The target was a UPF0175 family protein from a candidate division KSB1 bacterium.

Target sequence: MIQPQPTHANTEIDALVRTGLYQNHDEVISDALRNLLLNNKALRLELAIELFRADEVSLGRAAEIAGIDRWEFQDILHQRHIPIIIEAESAEAMDRDIARFFSKEQ

Starting minibinder: SKELLDLVKSIYDEADRYRDEIKVTDEEYWEITDKIDNNFSIEAAPLLNPEEIKRYYAYMLMLKHKLEQFVKENQ

Computed backbone of the complex, before any changes:
């Protein structure tokens, strides 16, 4: 079975590293991804939604990836019928943190 | 409740403002805003009973004070 390989991409990445402009393959790929996302707002939004849906980023971090404020991002999630599921800390854990913080303020 | 929602929005707005002014680090910014994001839902807020509202208000007030302390330490 022959697996397709992006041989042109590997050759070009190798050449870029040889110029000294990049230290390694990961740097080239990171720079390419950053530039791709910078110039493609629709792609940034789709990436942000997927990371949020997969529970890999918080609502605020997803909005930042998408380049919009968190209220606008929430509106988009609502428009797409994507639920915002919050698994909050337990009431006991919250009460403990609250008590610890405000007793220290005495 | 309106008071809780107003408090939450004020924390986000204040954190954003101080981050823009480079008065808090990214770590401090995310420590506060991630805790709000992980524990608060605008969609769930109308369903909270009075005891839950009281708990969330105290928790958010704690986060606001932590944000204010971060800012004070960087002045």
């Amino acid at each position: 079975m022959i697996q397709p390989q992006p041989t042109h991409a590997n050759t070009e990445i190798d050449a870029l590293v040889r110029t000294g402009l990049y230290q390694n393959h990961d740097e080239v790929i990171s720079d390419a991804l950053r530039n791709l996302l910078l110039n493609n707002k629709a792609l940034r939004l789709e990436l942000a939604i997927e990371l949020f849906r997969a529970d890999e980023v918080s609502l605020g971090r997803a909005a930042e990836i998408a380049g919009i404020d968190r209220w606008e991002f929430q509106d988009i999630l609502h428009q797409r019928h994507i639920p915002i599921i919050i698994e909050a800390e337990s009431a006991e854990a919250m009460d403990r943190d609250i008590a610890r913080f405000f007793s220290k303020e005495q | 409740s309106k008071e809780l929602l107003d408090l939450v929005k004020s924390i986000y707005d204040e954190a954003d403002r101080y981050r823009d002014e480079i008065k808090v680090t990214d770590e401090e910014y995310w420590e506060i805003t991630d805790k709000i994001d992980n524990n608060f839902s605008i969609e769930a807020a109308p369903l909270l009973n009075p005891e839950e509202i009281k708990r969330y208000y105290a928790y958010m007030l704690m986060l606001k004070h932590k944000l204010e302390q971060f800012v004070k330490e960087n002045q």

All structures and binding effects here were predicted by computer, not measured.

Trial 1 put Y12Q/D16E/R19M/H65F into the starting binder. In helix 1, Tyr12 lay against the target's Arg70 and Trp71, Asp16 grazed Arg70, and Arg19 formed a salt bridge with Glu64. His65, in helix 4, met target Phe101 and Phe102. The set was predicted to be very harmful. No reliable complex emerged, perhaps because an aromatic contact and a charge pair were removed together.

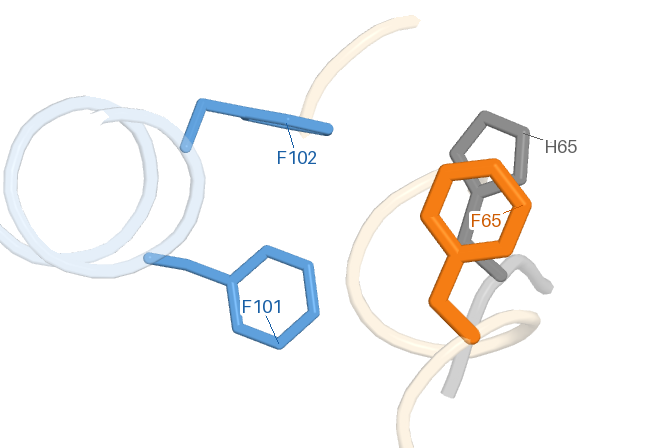
H65F near target Phe101 and Phe102, with the old side chain gray, the new one orange and target residues blue. Throughout, dashed lines are the polar contacts of just the one model drawn; the text follows the consensus of the predictions, so the two can differ.

Trial 2 tested R19F/W30F/T33A/I36L on the same parent. Arg19 paired with target Glu64, while in helix 2, Trp30 covered target Gly60, Arg61 and Glu64, Thr33 brushed Arg70, and Ile36 had no lasting contact. This variant scored far below the parent. Its placement was uncertain; phenylalanine can neither replace arginine's charge nor cover as much surface as tryptophan.

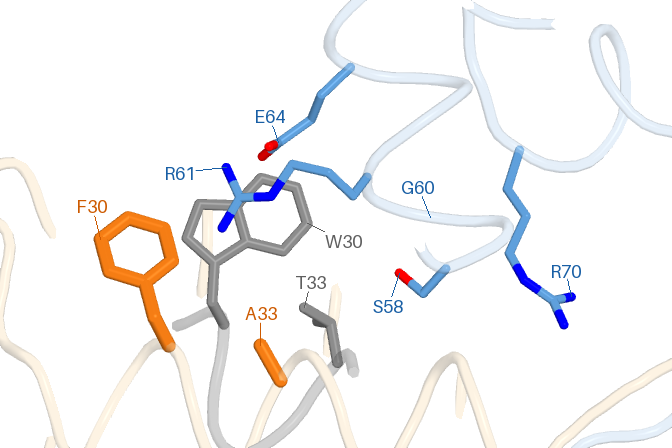
W30F/T33A with target Ser58, Gly60, Arg61, Glu64 and Arg70.

Trial 3 was K9M/N39A. Lys9 in helix 1 had no stable partner, whereas Asn39 in helix 2 touched target Ala88 and Met94 and hydrogen-bonded to the Glu89 backbone. The pair was predicted to diminish binding sharply. The model could not dock it convincingly, plausibly because alanine lacks the amide that gripped this target loop.

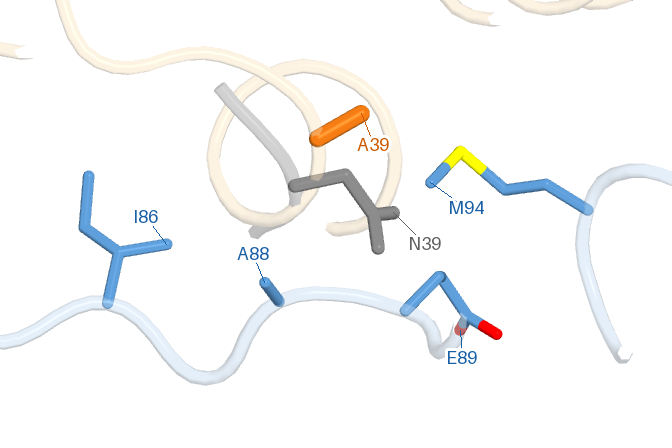
N39A beside target Ala88, Glu89 and Met94.

Trial 4 combined Y12A/Y29F/Y59N/K66R. Tyr12 rested on target Arg70 and Trp71, and Tyr29 in helix 2 skimmed Arg70. In helix 4, Tyr59 contacted target Met94 and Ile98 and hydrogen-bonded to Glu89, while Lys66 lay on Phe101. By the model, the variant was much less likely to bind. It had no dependable pose, and losing two interface rings probably left too little packing surface.

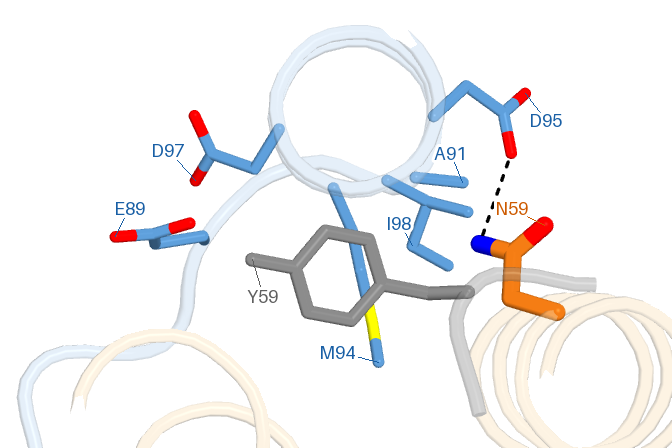
Y59N near target Glu89, Met94 and Ile98.

In trial 5, D34Y/A58W replaced helix 2's Asp34, which hydrogen-bonded to target Ser58 and paired with Arg61, and helix 4's Ala58, which sat against target Ile98. The score fell far below the parent's. No clear binding mode remained. Tyrosine gave up the salt bridge, and tryptophan may have been too bulky for alanine's place.

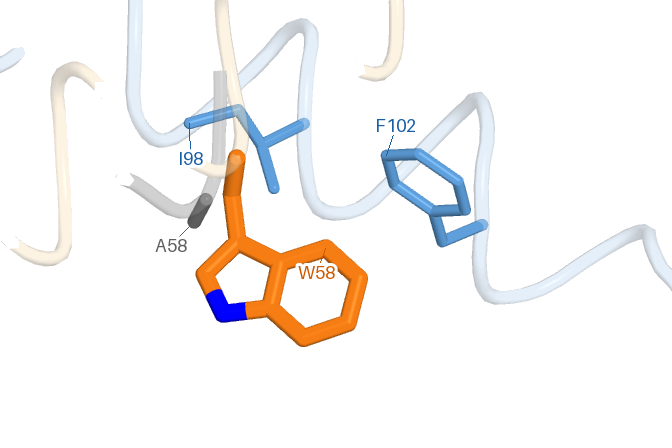
A58W beside target Ile98 and Phe102.

Trial 6 introduced D37H/A58Y. Asp37 in helix 2 touched target Ser58, hydrogen-bonded to the Gly60 backbone and formed a salt bridge with Arg70; Ala58 faced target Ile98. These mutations were predicted to be strongly harmful. With no trustworthy pose, I could only suspect the lost negative charge, crowding by the new ring, or both.

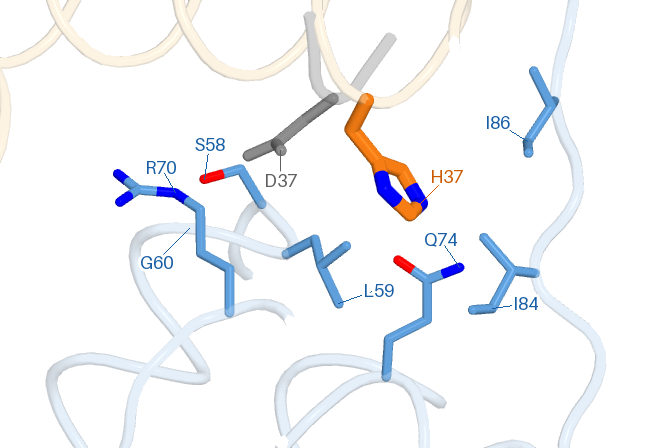
D37H near target Ser58, Gly60 and Arg70.

Trial 7, D16Q/F40L, changed Asp16, which just reached target Arg70, and the loop residue Phe40, which just reached target Ile86. The variant scored below the parent and could not be placed with confidence. Such faint contacts did not explain the drop.

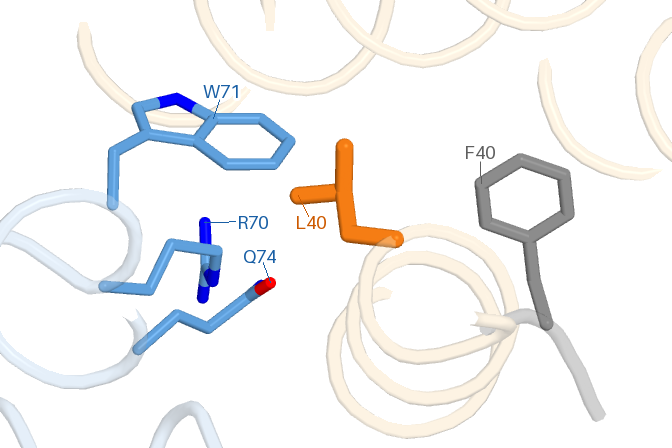
F40L overlaid on the parent's pose, with target Arg70, Trp71 and Gln74.

Trial 8 tried R19N/F70K. Arg19 held the salt bridge to target Glu64, and the binder's Phe70, in helix 4, had no regular target contact. The pair was predicted to boost binding greatly and became the new parent. Neither new side chain engaged the target consistently. Elsewhere, binder Asn39 gained packing against Glu89 and Gln69 against Phe101, while Tyr59 lost its hydrogen bond to Glu89. Lysine may have suited an exposed position better than phenylalanine, but the contacts left the gain largely unexplained.

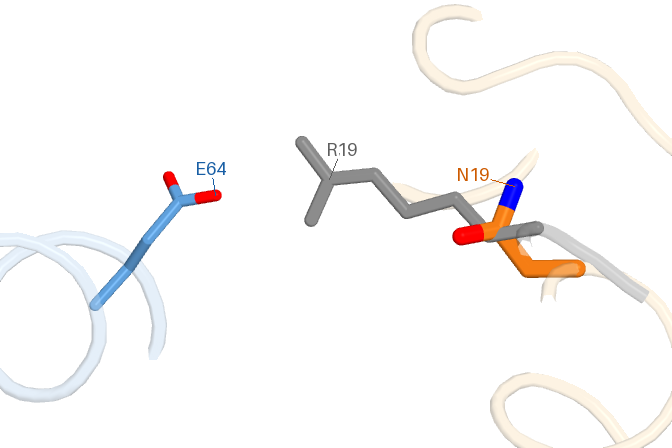
R19N with target Glu64.

Trial 9 added L61K/Q69K in helix 4, where Leu61 now only grazed target Phe102 and Gln69 rested on Phe101. This was predicted to be harmful. Lys61 still only grazed Phe102, and Lys69 lost steady contact, although binder Ser41 picked up target Ile86. Looser coverage of the two phenylalanines was a possible cause.

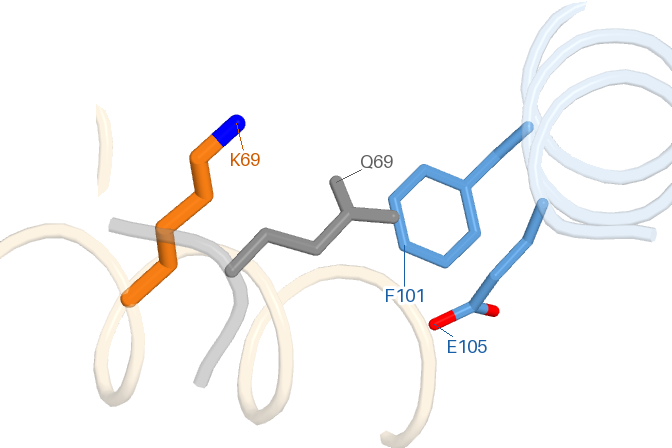
Q69K near target Phe101 and Glu105.

Trial 10 was W30Y/K35N, both in helix 2. Trp30 spanned target Gly60, Arg61 and Glu64, and Lys35 brushed Glu89. The model rated this variant far less likely to bind. Tyr30 kept Gly60 and Arg61 but traded packing on Glu64 for a hydrogen bond, and Asn35 had no steady partner. Binder Tyr29 gained a hydrogen bond to Arg70, but Asp26 came close to the similarly charged Glu64, and Asp37 and Asn39 lost packing on Ser58 and Glu89, respectively. The new hydrogen bonds apparently did not compensate for a poorer fit.

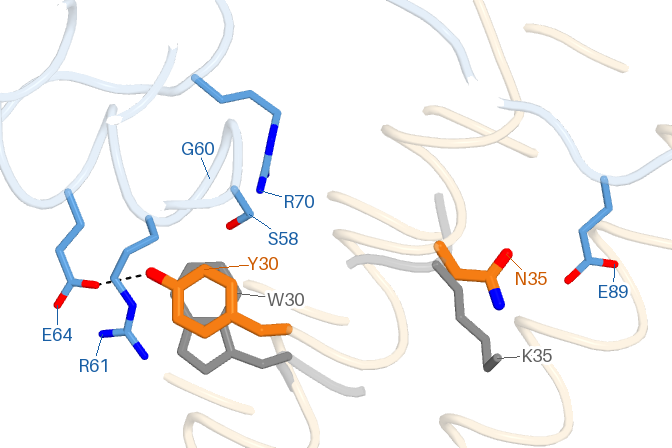
W30Y/K35N with target Gly60, Arg61, Glu64 and Glu89.

Trial 11 applied D34N/Y59G. Asp34 engaged target Ser58 and Arg61, while Tyr59 covered Met94 and Ile98. Binding was predicted to diminish severely, with no settled pose. Asparagine kept aspartate's shape without its charge, and glycine removed the ring and tends to weaken helices, so either could have been responsible.

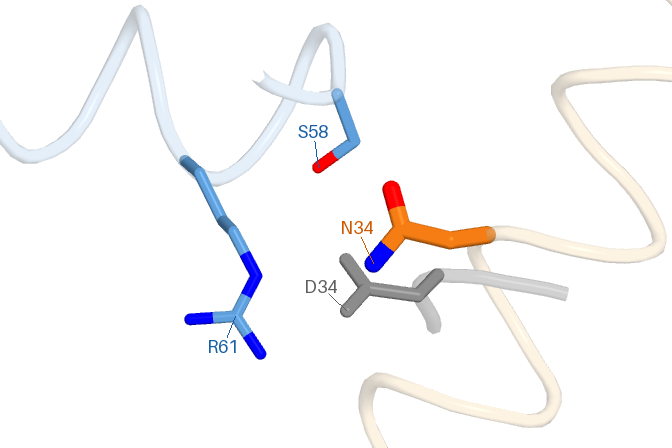
D34N overlaid on the parent's pose, beside target Ser58 and Arg61.

Trial 12 brought together T33V/L63Q/H65E/K66M. Thr33 skimmed target Arg70. In helix 4, Leu63 had no steady partner, His65 touched target Phe101 and Phe102, and Lys66 touched Phe101. The result scored well below the parent. Val33, Gln63 and Met66 changed no contacts of their own, but Glu65 lost Phe102 and sat near target Glu105, suggesting charge repulsion. Binder Asp37 and Asn39 again lost packing on Ser58 and Glu89.

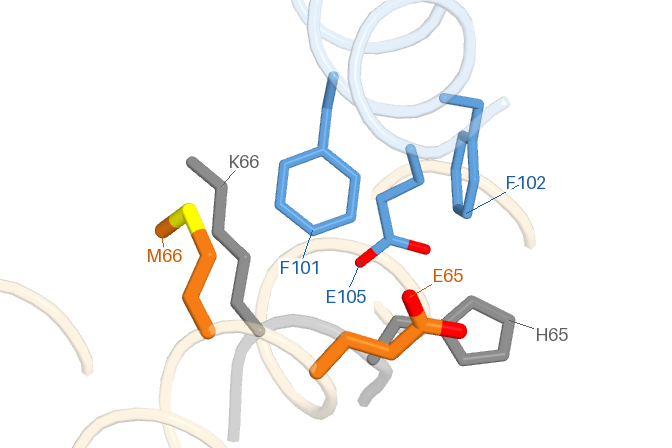
H65E/K66M with target Phe101, Phe102 and Glu105.

Trial 13 made Y12N/D37H/A58L/Y59R. Tyr12 contacted target Arg70 and Trp71; Asp37 engaged Ser58, Leu59, Gly60 and Arg70; Ala58 met Ile98; and Tyr59 met Met94 and Ile98. The combination was predicted to be highly harmful. No credible complex formed, probably because helices 1, 2 and 4 all had their contacts disturbed at once.

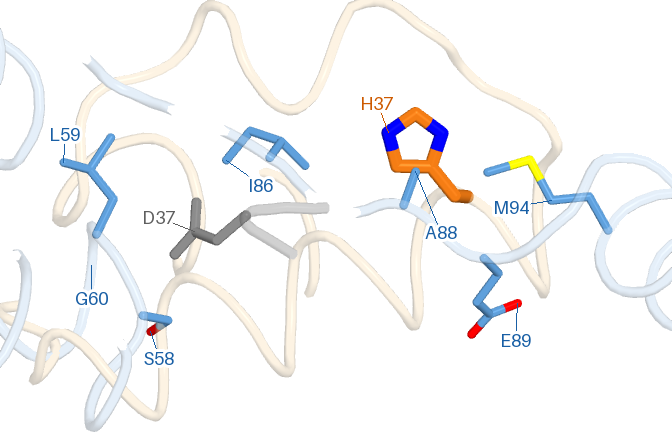
D37H overlaid on the parent's pose, near target Ser58, Leu59 and Gly60.

Trial 14 tested W30R/L61K/K66Q/Q69R. Trp30 lay across target Gly60, Arg61 and Glu64, Leu61 brushed Phe102, and Lys66 and Gln69 both touched Phe101. This variant was much less likely to bind, by the model, and its position was unresolved. Arg30 may have been repelled by target Arg61, while the added charges in helix 4 may have suited the aromatic patch poorly.

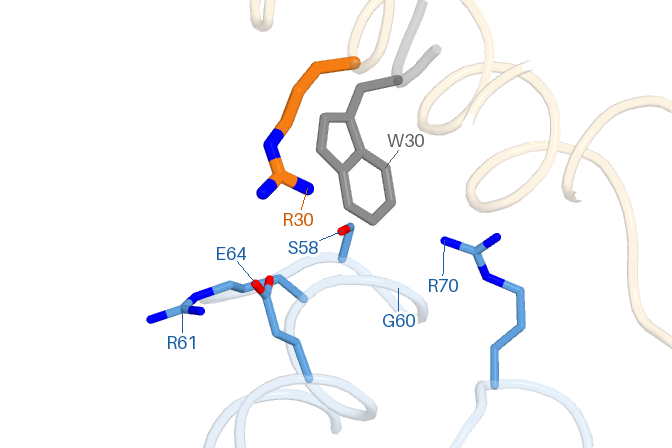
W30R near target Gly60, Arg61 and Glu64.

Trial 15 was K9Y/N19R/T33V/Y57F. Lys9 now grazed target Trp71 and Thr33 grazed Arg70, while Asn19 and helix 4's Tyr57 had no regular partners. The set was predicted to be helpful and became the parent. Tyr9 packed against Trp71, and Arg19 restored the Glu64 salt bridge; Val33 still grazed Arg70, and Phe57 stayed out of contact. The added ring and charge pair were plausible contributors, though neither was tested alone. This also suggested that losing Arg19 had not driven trial 8's gain.

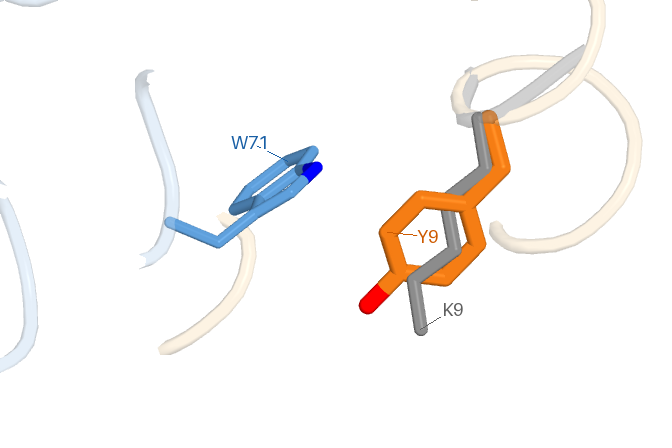
K9Y beside target Trp71.

Trial 16 introduced K35E/D37R/A58Q/Q69Y. Lys35 had no steady contact, Asp37 engaged target Ser58, Gly60 and Arg70, and Ala58 met Ile98. Gln69 touched target Phe101 and now hydrogen-bonded to Glu105. The variant scored far below its parent, without a reliable pose. Reversing the charge that had paired with Arg70 was one likely problem, and a larger, polar residue against Ile98 was another.

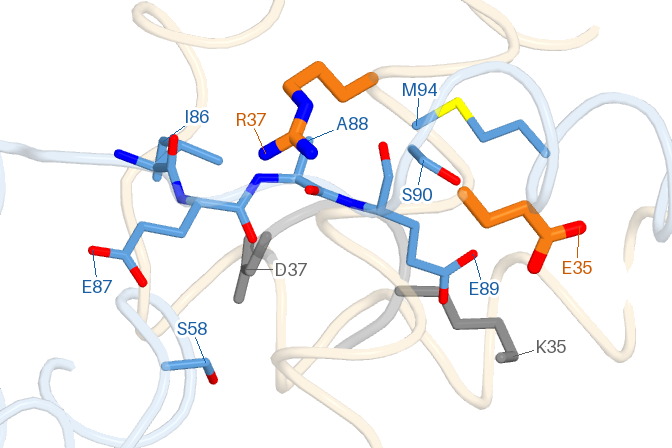
D37R/K35E overlaid on the parent's pose, with target Ser58, Ile86 and Glu89.

Trial 17 combined Y29P/I42A/Y59D/M62E. Tyr29 had no consistent partner, and Ile42 in helix 3 rested on target Trp71. In helix 4, Tyr59 covered target Met94 and Ile98, and Met62 contacted Asp97, Phe101 and Phe102. These mutations were predicted to diminish binding greatly. The model found no convincing arrangement. Two acids facing a hydrophobic surface with acidic neighbors were probably unfavorable, and proline may have distorted helix 2.

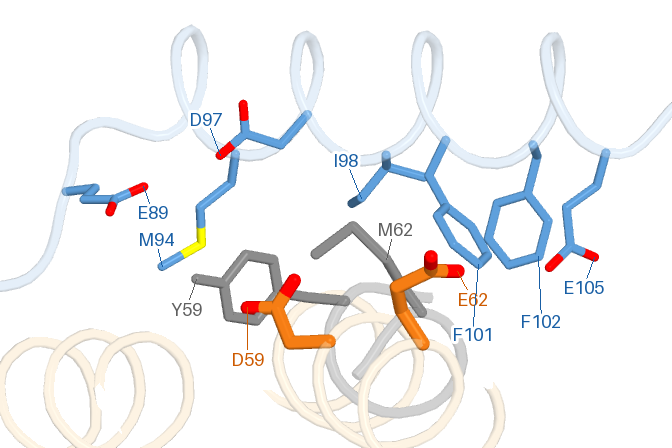
M62E/Y59D overlaid on the parent's pose, near target Met94, Asp97, Ile98, Phe101 and Phe102.

The best design came from trial 15. It differed from the start by K9Y/T33V/Y57F/F70K, scored far above it, and had a confidently predicted interface.

Final sequence: SKELLDLVYSIYDEADRYRDEIKVTDEEYWEIVDKIDNNFSIEAAPLLNPEEIKRYFAYMLMLKHKLEQKVKENQ

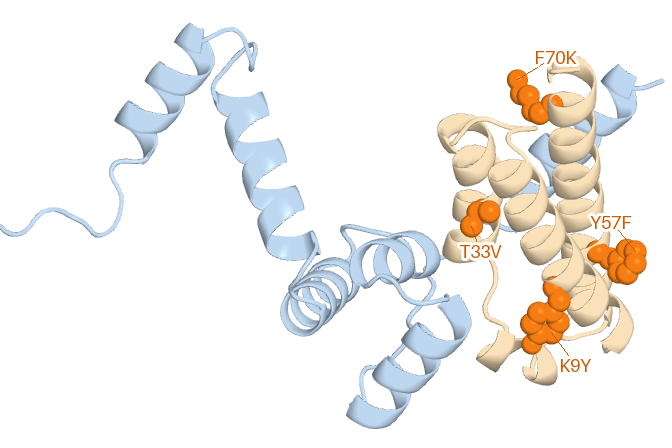
The final complex, with the target pale blue, the binder pale orange and side chains changed from the start as orange spheres.

The predictions favored a binder that matched both a charged region and a hydrophobic helix on this target. For the charged region, that meant aspartates at binder positions 34 and 37 for target Arg61 and Arg70, Trp30 across Gly60, Arg61 and Glu64, and Arg19 for Glu64, although that bridge appeared dispensable. Binder Tyr9, Tyr12 and Ile42 supplied nonpolar surface for target Trp71. Asn39 held the target's Glu89 backbone, with Ser41 against Ile86 and Glu43 hydrogen-bonded to His78.

Along the target's Met94, Ile98, Phe101 and Phe102, the model favored a small Ala58 amid the larger Tyr56, Tyr59, Met62 and His65. At the edges, binder Arg55 paired with target Asp95, Lys66 and Gln69 lay on Phe101, and Gln69 also bonded to Glu105.

The predictions argued against removing the charge at binder positions 34 or 37, enlarging Ala58, replacing the rings at 12, 30 or 59, dropping Asn39's amide, or placing acids at 59, 62 or 65. Every trial changed several residues, so these preferences were inferred from combinations.